A nanobody against CutA, one mutant at a time

A tryptophan in a surface loop was the landmark of the site, its broad indole ring lying among prolines, tyrosines and acidic side chains. It belonged to the target, the divalent-cation tolerance protein CutA from a Euryarchaeota archaeon, and the binder was a nanobody (VHH). Nothing here was measured: the structures and the effects of the edits were all computed predictions.

The target sequence was: MSGQICIIKTTLPGDWLEAEVGAFSQQMLDAGAACVQHSAIRSVYRWEGEVTSSPEWDLQLKIAVSKLQIILTALHQYHPYDTPQIVWTIADSTDEYSEWVSRSTVE

The starting nanobody was: QWQLVESGGGLVQAGGSLRLSCTASGFAVSKRRMGWYRQTAGNEREWVAFINSKAVINYADSVKGRFTISRDNAKNTVYLQMNSLKPEDTAVYYCAAYSGPPPFSSWGQGTPVTVSS

Structure prediction before any mutation:
């Protein structure tokens, strides 16, 4: 009934310019991601006893499930953080979209 | 406290070369993404190059083939070798280091570079 895709979530430093986020996104496309979406966010977390709010870029990658390990390798290679957020889920998708994701990757 | 000190800027003729240095204290450059940035008056900061903890290196298109980033872990120093300099390379050059999580950056005070025709 539905195809499946993999969605990977990560973040980038908020003081990066859009051009820098774009260059990172291009590296992910070159590694085989079908689509990279980004938006400006604020991250709230506790650090050294204090609640802190920091700007970040939120990134979402749409990838074929078969590409997960290749993309994980690229994320670890290019990511600016020591311990980057790299979280993924397998999601159901319409057949047409999952087929596009598979065909949009570099073969 | 993370501290970064740039040096090596100055006045140079077009076609010439300069080598910028960025010496870190409070952390190891080998364990962080280190980047060079530049800024001219009235403009947004431009990314130039980075080297990360995995020794992956990238350059902005405007400097690729002319600039080389490197590091010396024993001296805790990152370098930017700038060759074939052009007047449009005139800027204040900054070194930056990143960590995360939590997201954190440290910047040097900058070293000015002027390329005359």

Residues were numbered sequentially along each chain, not by an antibody scheme. In the starting model, the nanobody's CDR3 loop reached the target's landmark Trp16, along with Asp15, Asp82, Tyr45 and Trp47. CDR1 lay by Trp16, Pro80 and Asp82, CDR2 by a helix bearing Gln77 and Tyr78, and the framework by Asp15 and Glu20. Each mutant was made from the current lead, the best design so far, and compared with it. All edits were in the nanobody.

The first mutant, Asn58 to Gly in CDR2, was favored by the calculation. The asparagine had only grazed the target's Gln27 and Tyr78, and the glycine made no lasting contact, so the contacts did not explain the gain. This mutant became the current lead.

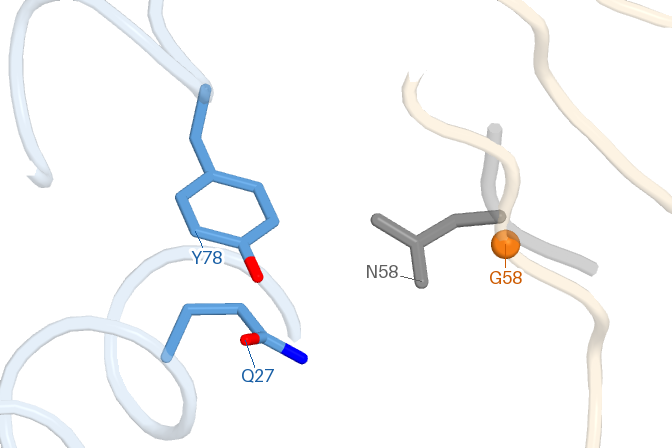
Asn58 to Gly beside target Gln27 and Tyr78, with the old side chain in gray, the new one in orange and target residues in blue. Throughout, dashed lines are the polar contacts of just the one model drawn; the description keeps to bonds found in a majority of the models.

Arg32 to Phe, in CDR1, left the modelled interaction about the same. A salt bridge to the target's Asp82 gave way to a ring resting against that residue. Binder Ser99 lost its hydrogen bond to Asp82, while the Gly100 backbone gained one and Tyr98 bonded to target Asp15. These exchanges may have cancelled out, and Arg32 stayed.

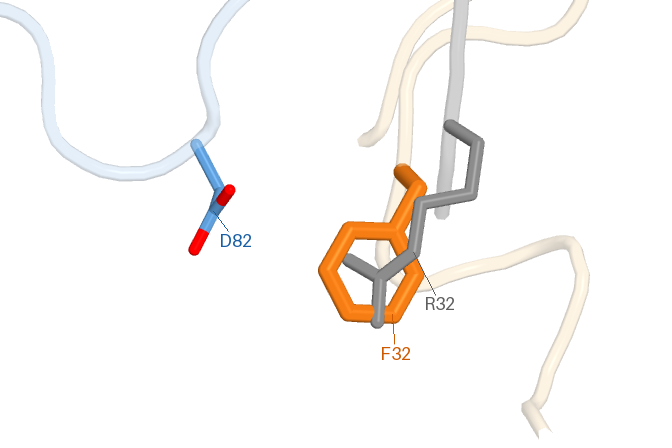
Arg32 to Phe, with target Asp82.

Pro102 to Phe, in CDR3, was expected to hurt. The proline had lain against the target's Tyr45 and Trp47, whereas the mutant could not be placed on CutA with confidence. Proline both stiffens a loop and fits well against aromatic faces, and a larger ring on a freer backbone probably could not do the same. The edit was dropped.

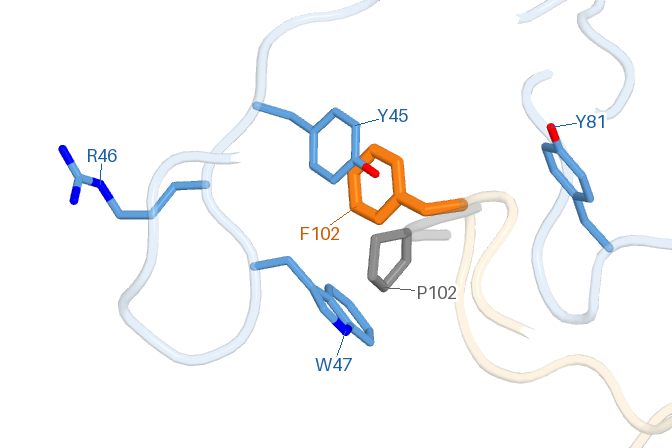
Pro102 to Phe, with target Tyr45, Trp47 and Tyr81.

With Asn52 to Gln, in CDR2, the modelled interaction became much weaker. Asn52 had formed a hydrogen bond to the backbone of target Gln77, and no reliable complex emerged after the edit. Glutamine carries the same amide one methylene farther out, which suggested that reach mattered here, since a backbone partner has little freedom to adjust. Asn52 was kept.

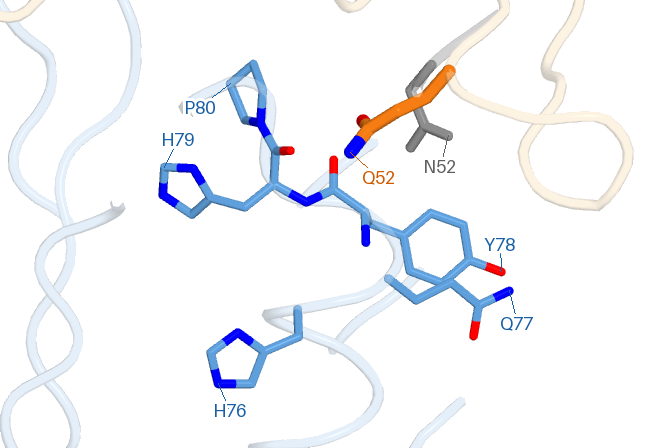
Asn52 to Gln, laid onto the earlier design's pose beside target His76 through Pro80.

A double mutant, Arg33 to Tyr in CDR1 and Tyr98 to His in CDR3, made little difference to the calculation. Tyr33 kept the arginine's contacts with target Trp16 and Pro80 and added His79, but gave up a hydrogen bond to the Tyr78 backbone. His98 lay against target Pro13 and Trp16, as the tyrosine had, and hydrogen-bonded to Trp16. In the framework, Arg45 took over from Tyr37 as the polar partner of target Glu20. The effects of the edits could not be separated, and neither was adopted from this mutant.

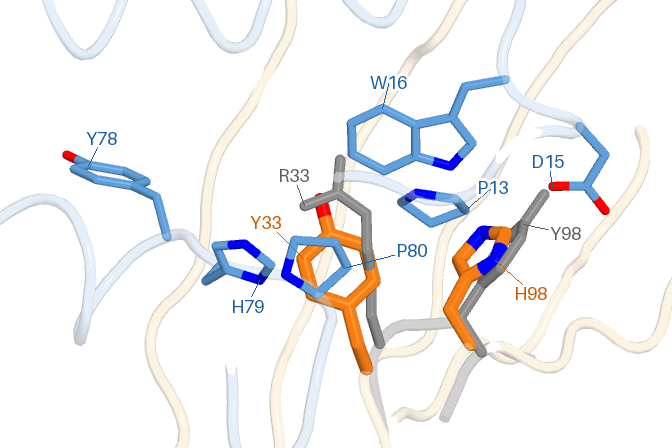
Arg33 to Tyr and Tyr98 to His, with target Pro13, Trp16, His79 and Pro80.

The calculation disfavored Ser99 to Asn, in CDR3. The serine had hydrogen-bonded to target Asp82, and the mutant's placement was uncertain. Earlier mutants had lost that bond at no net cost, so the likelier difficulty was fitting a larger amide into this part of the loop. The serine remained.

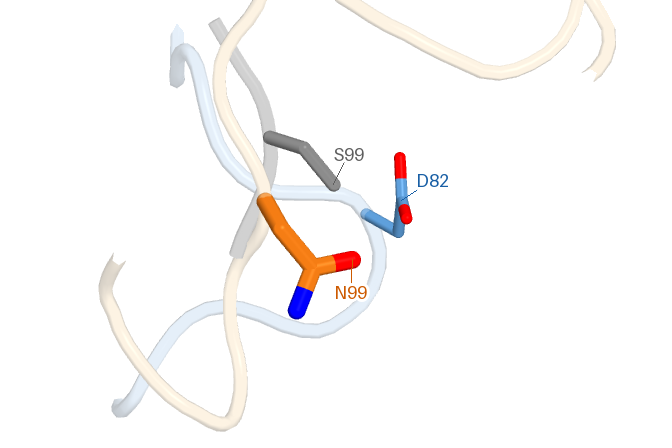
Ser99 to Asn, next to target Asp82.

Ser105 to Tyr, near the end of CDR3, was expected to hurt badly. The serine's hydroxyl had bonded to target Asp15, but with tyrosine the model found no dependable arrangement of the two proteins. Tyrosine holds its hydroxyl at the far end of a rigid ring, probably too bulky for a site that serine had fitted. The lead was unchanged.

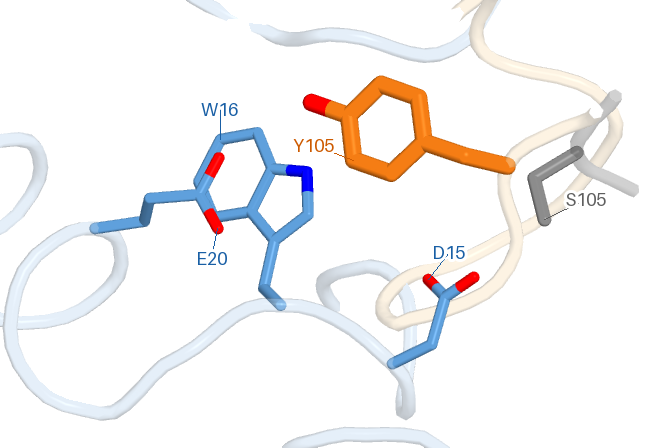
Ser105 to Tyr, superposed on the earlier design's pose near target Asp15, Trp16 and Glu20.

Pro102 to Met was strongly disfavored by the calculation. No trustworthy contacts could be assigned in place of the proline's packing against target Tyr45 and Trp47. A flexible hydrophobic chain had now failed as well as an aromatic one, suggesting that the position depended on proline's shape and backbone restraint more than on hydrophobicity. Pro102 stayed.

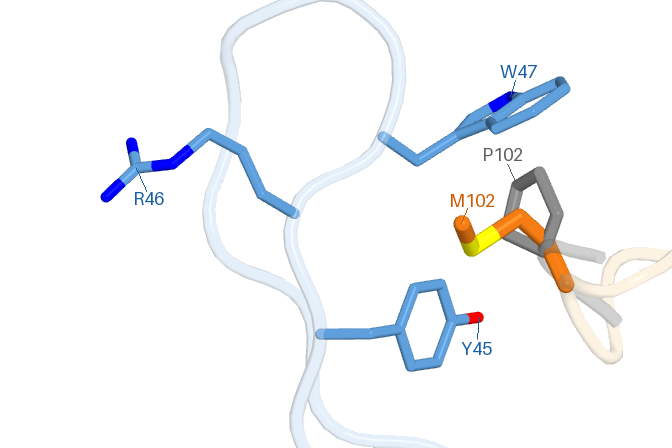
Pro102 to Met, with target Tyr45, Arg46 and Trp47.

Phe50 to Ile, in CDR2, weakened the modelled interaction and was not kept. The phenylalanine had made only glancing contact with target Tyr78, and isoleucine made none that persisted. So small a change hardly explained the result, although the ring may also have supported neighboring binder side chains.

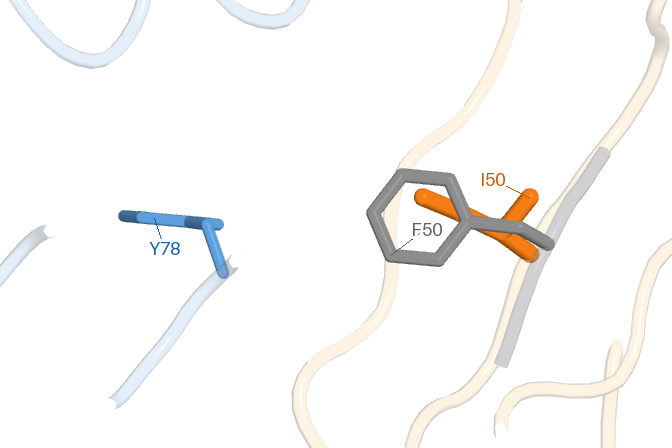
Phe50 to Ile, opposite target Tyr78.

Ser105 to Phe made the modelled interaction far weaker. It removed the hydroxyl that had bonded to target Asp15, and the binding geometry became unreliable. Because tyrosine had fared similarly despite having a hydroxyl, the pair suggested that this position had no room for an aromatic ring. Ser105 was retained.

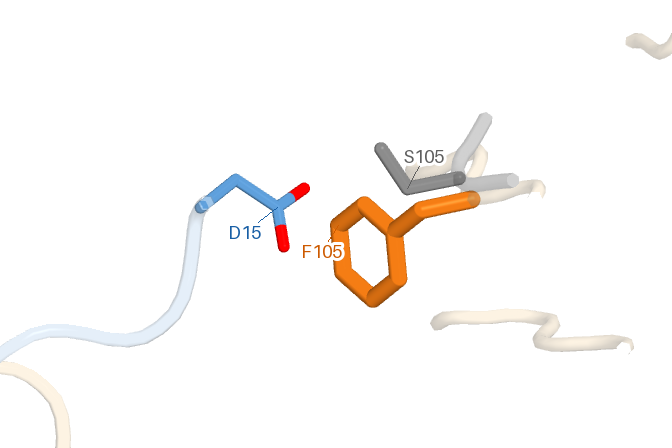
Ser105 to Phe, next to target Asp15.

Gly100 to Gln, in CDR3, was expected to hurt. The glycine had paired its backbone with that of target Asp82 and Thr83, whereas glutamine leaned on Tyr81 instead. Binder Arg33 and Ser99 lost their hydrogen bonds to the target, and new ones from Pro103 to target Ser54 and from Trp107 to target Asp15 did not compensate. Adding a side chain probably prevented the close approach of the main chains, and the edit was discarded.

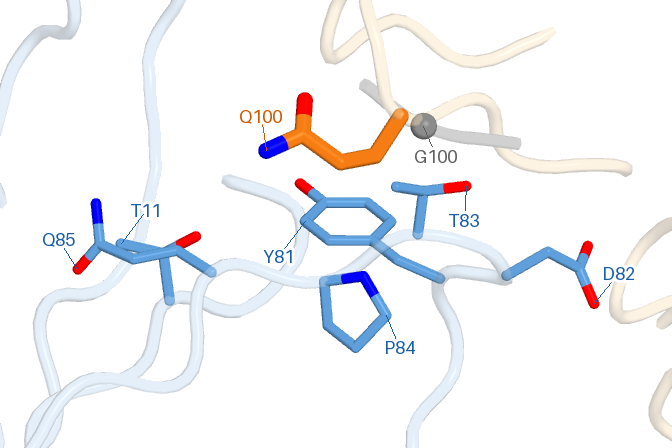
Gly100 to Gln, with target Tyr81, Asp82, Thr83 and Pro84.

The calculation heavily disfavored Tyr98 to Leu. The tyrosine had rested against target Pro13 and Trp16, and the mutant had no well-defined position on CutA. Leucine is hydrophobic but shorter and branched, and it presumably could not replace a flat ring against those residues. The lead kept Tyr98.

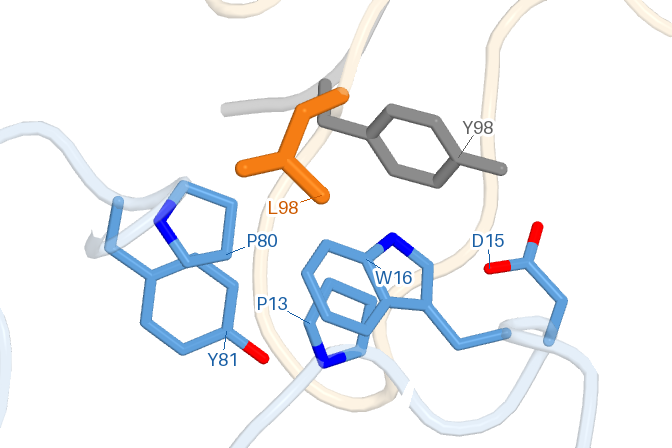
Tyr98 to Leu, laid onto the earlier design's pose near target Pro13, Asp15 and Trp16.

Phe50 to Met together with Tyr98 to Asn was expected to hurt greatly. Both rings were removed, one that had skimmed target Tyr78 and one that had covered Pro13 and Trp16, and the resulting complex was too uncertain to interpret. Other replacements at each position had already been disfavored, so either edit could have contributed. Neither was carried forward.

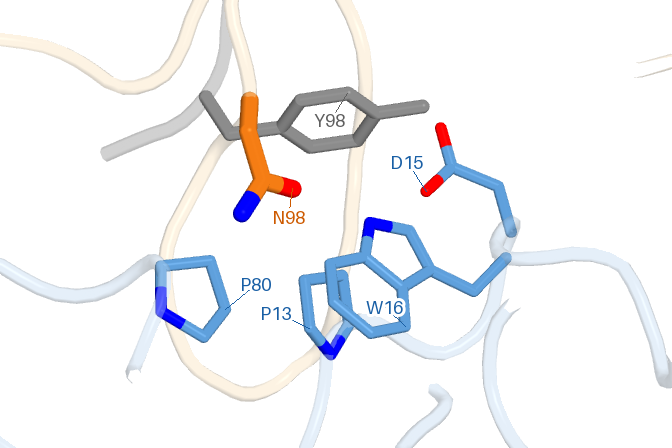
Tyr98 to Asn, superposed on the earlier design's pose near target Pro13, Asp15 and Trp16.

With Gly100 to Pro, the modelled interaction weakened sharply, and no credible docking replaced the backbone pairing with target Asp82 and Thr83. Proline lacks an amide hydrogen and cannot adopt many of glycine's backbone angles, which may explain why it cost more than glutamine. The glycine stayed.

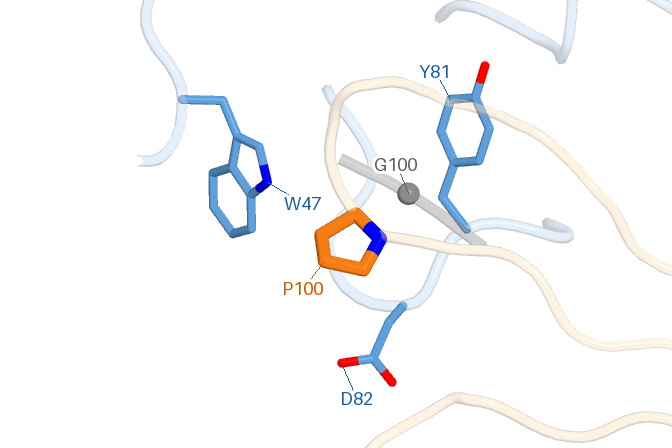
Gly100 to Pro, with target Trp47, Tyr81 and Asp82.

Arg33 to Tyr, this time alone, was favored by the calculation. The ring lay against target Trp16 and Pro80, without the arginine's hydrogen bond to the Tyr78 backbone. The framework contacts also shifted: binder Glu44 and Arg45 settled against target Leu17, and Arg45 formed a salt bridge with Glu20 as binder Tyr37 and Trp47 released it. Ser99 lost its bond to target Asp82. A flat ring plausibly suited the tryptophan and proline better than a flexible, charged chain did, and the result implied that His98 had offset this gain in the earlier double mutant. The design with Tyr33 and Gly58 became the current lead.

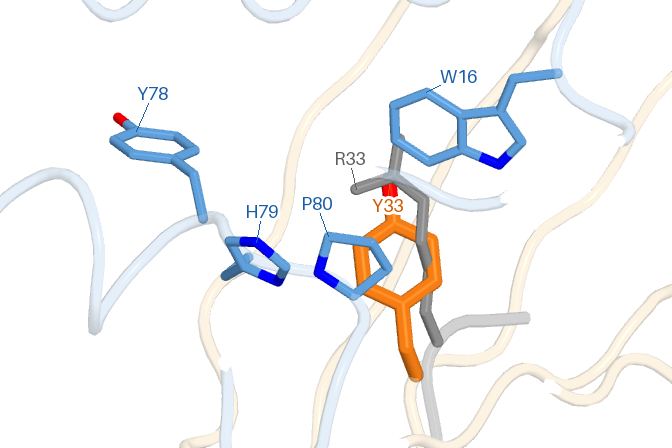
Arg33 to Tyr, with target Trp16, Tyr78, His79 and Pro80.

Tyr33 to His was expected neither to help nor to hurt appreciably. The smaller ring met the same target residues, Trp16 and Pro80. Target Glu20 returned from binder Arg45 to Tyr37 and Trp47, and Tyr98 lost a hydrogen bond to target Asp15. A flat ring thus seemed to matter more at position 33 than the phenolic hydroxyl did. The lead retained tyrosine.

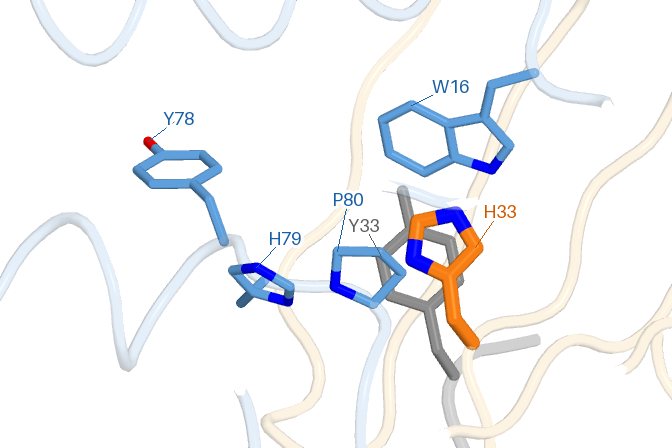
Tyr33 to His, with target Trp16, Tyr78, His79 and Pro80.

Tyr98 to Arg with Phe104 to Arg, both in CDR3, gave a weaker modelled interaction. In the current lead, Tyr98 had nestled against target Pro13, Asp15 and Trp16, hydrogen-bonding to Asp15 and Trp16. Arg98 still touched Trp16 and formed salt bridges with Asp15 and Glu20, but binder Arg45 lost its own bonds to those acidic residues. Position 104 had no persistent contact before or after. The pair was set aside without showing which edit was responsible.

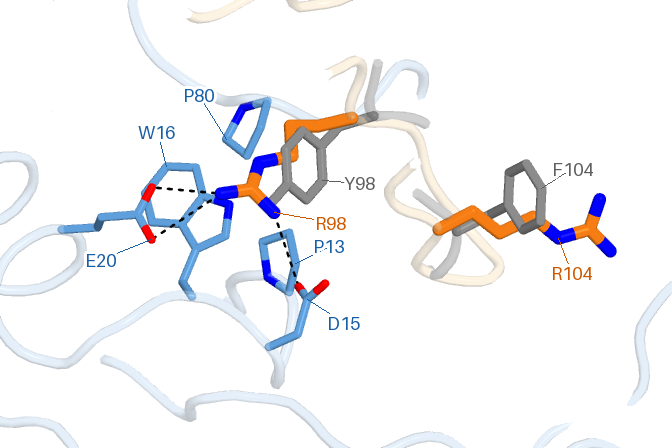
Tyr98 to Arg and Phe104 to Arg, with target Pro13, Asp15, Trp16 and Glu20.

Tyr98 to Arg on its own was disfavored by the calculation, so this edit was enough to cause a loss. The arginine again bridged to target Asp15 and Glu20, while the tyrosine's packing on Pro13 and Trp16 disappeared and binder Arg45 let go of Leu17 and Glu20. The new charge apparently displaced an existing ion pair and did not repay the loss of the ring. Tyr98 stayed.

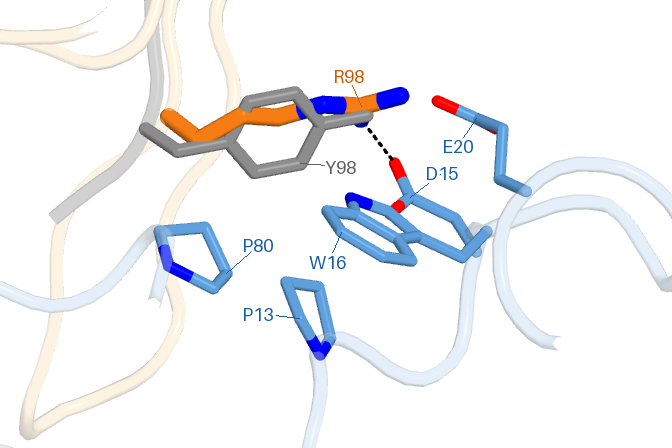
Tyr98 to Arg, with target Pro13, Asp15, Trp16 and Glu20.

Arg32 to Tyr combined with Gly58 to Asn was expected to help. Tyr32 rested against target Asp82 in place of the salt bridge, the restored Asn58 again brushed Gln27 and Tyr78, and binder Pro101 gained contact with target Tyr45. Neither edit was tested alone on this lead, so the credit belonged to the pair. Phe32 had earlier been neutral and Gly58 favored, which hinted that the surrounding sequence mattered. Both edits were kept.

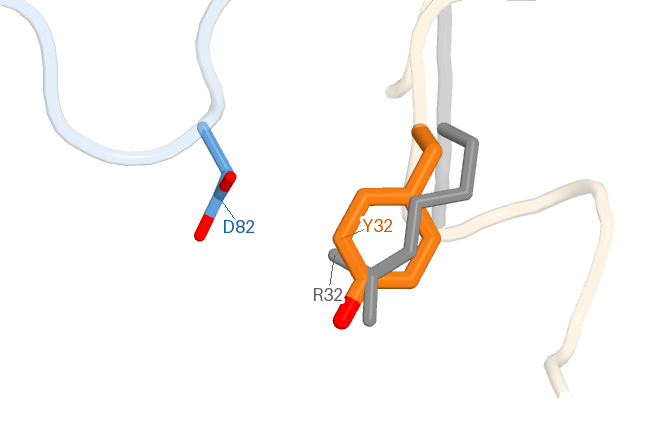
Arg32 to Tyr, next to target Asp82.

That mutant was the best design overall, and the calculation favored it over the start by a wide margin. With position 58 restored, it differed from the start only by Arg32 to Tyr and Arg33 to Tyr, and its interface was predicted with confidence.

Its sequence was: QWQLVESGGGLVQAGGSLRLSCTASGFAVSKYYMGWYRQTAGNEREWVAFINSKAVINYADSVKGRFTISRDNAKNTVYLQMNSLKPEDTAVYYCAAYSGPPPFSSWGQGTPVTVSS

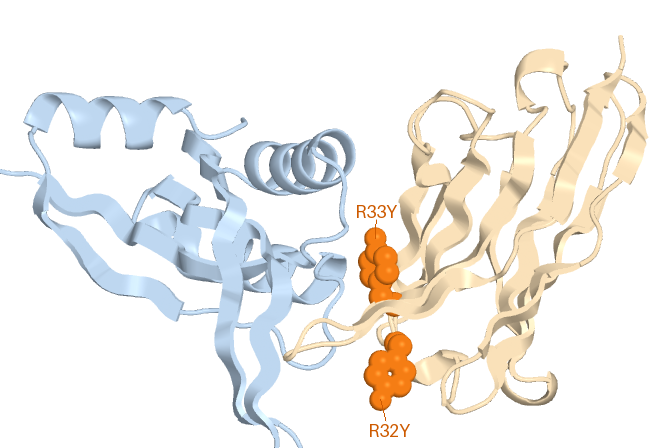
The whole final complex, with the target in pale blue, the binder in pale orange and the side chains that differ from the start as orange spheres.

The predictions favored a binder that met the target's Trp16 and nearby prolines with flat rings: tyrosine at 98, and tyrosine or histidine at 33. They favored glycine at 100 for backbone pairing with target Asp82 and Thr83, and proline at 102, within a run of prolines, against target Tyr45 and Trp47. Short polar side chains suited the close hydrogen bonds, with Asn52 at the backbone of target Gln77 and Ser105 at Asp15. Around this core, the best design placed Tyr32 on target Asp82, Phe50 on Tyr78, and framework Arg45 at Leu17 and Glu20.

The changes to avoid, by the same predictions, were larger side chains at binder positions 52, 99, 100 and 105, replacement of Pro102, and loss of the aromatic ring at 50 or 98. Although the site was acidic, the calculation preferred ring packing around the target's tryptophan to positive charge at either 33 or 98.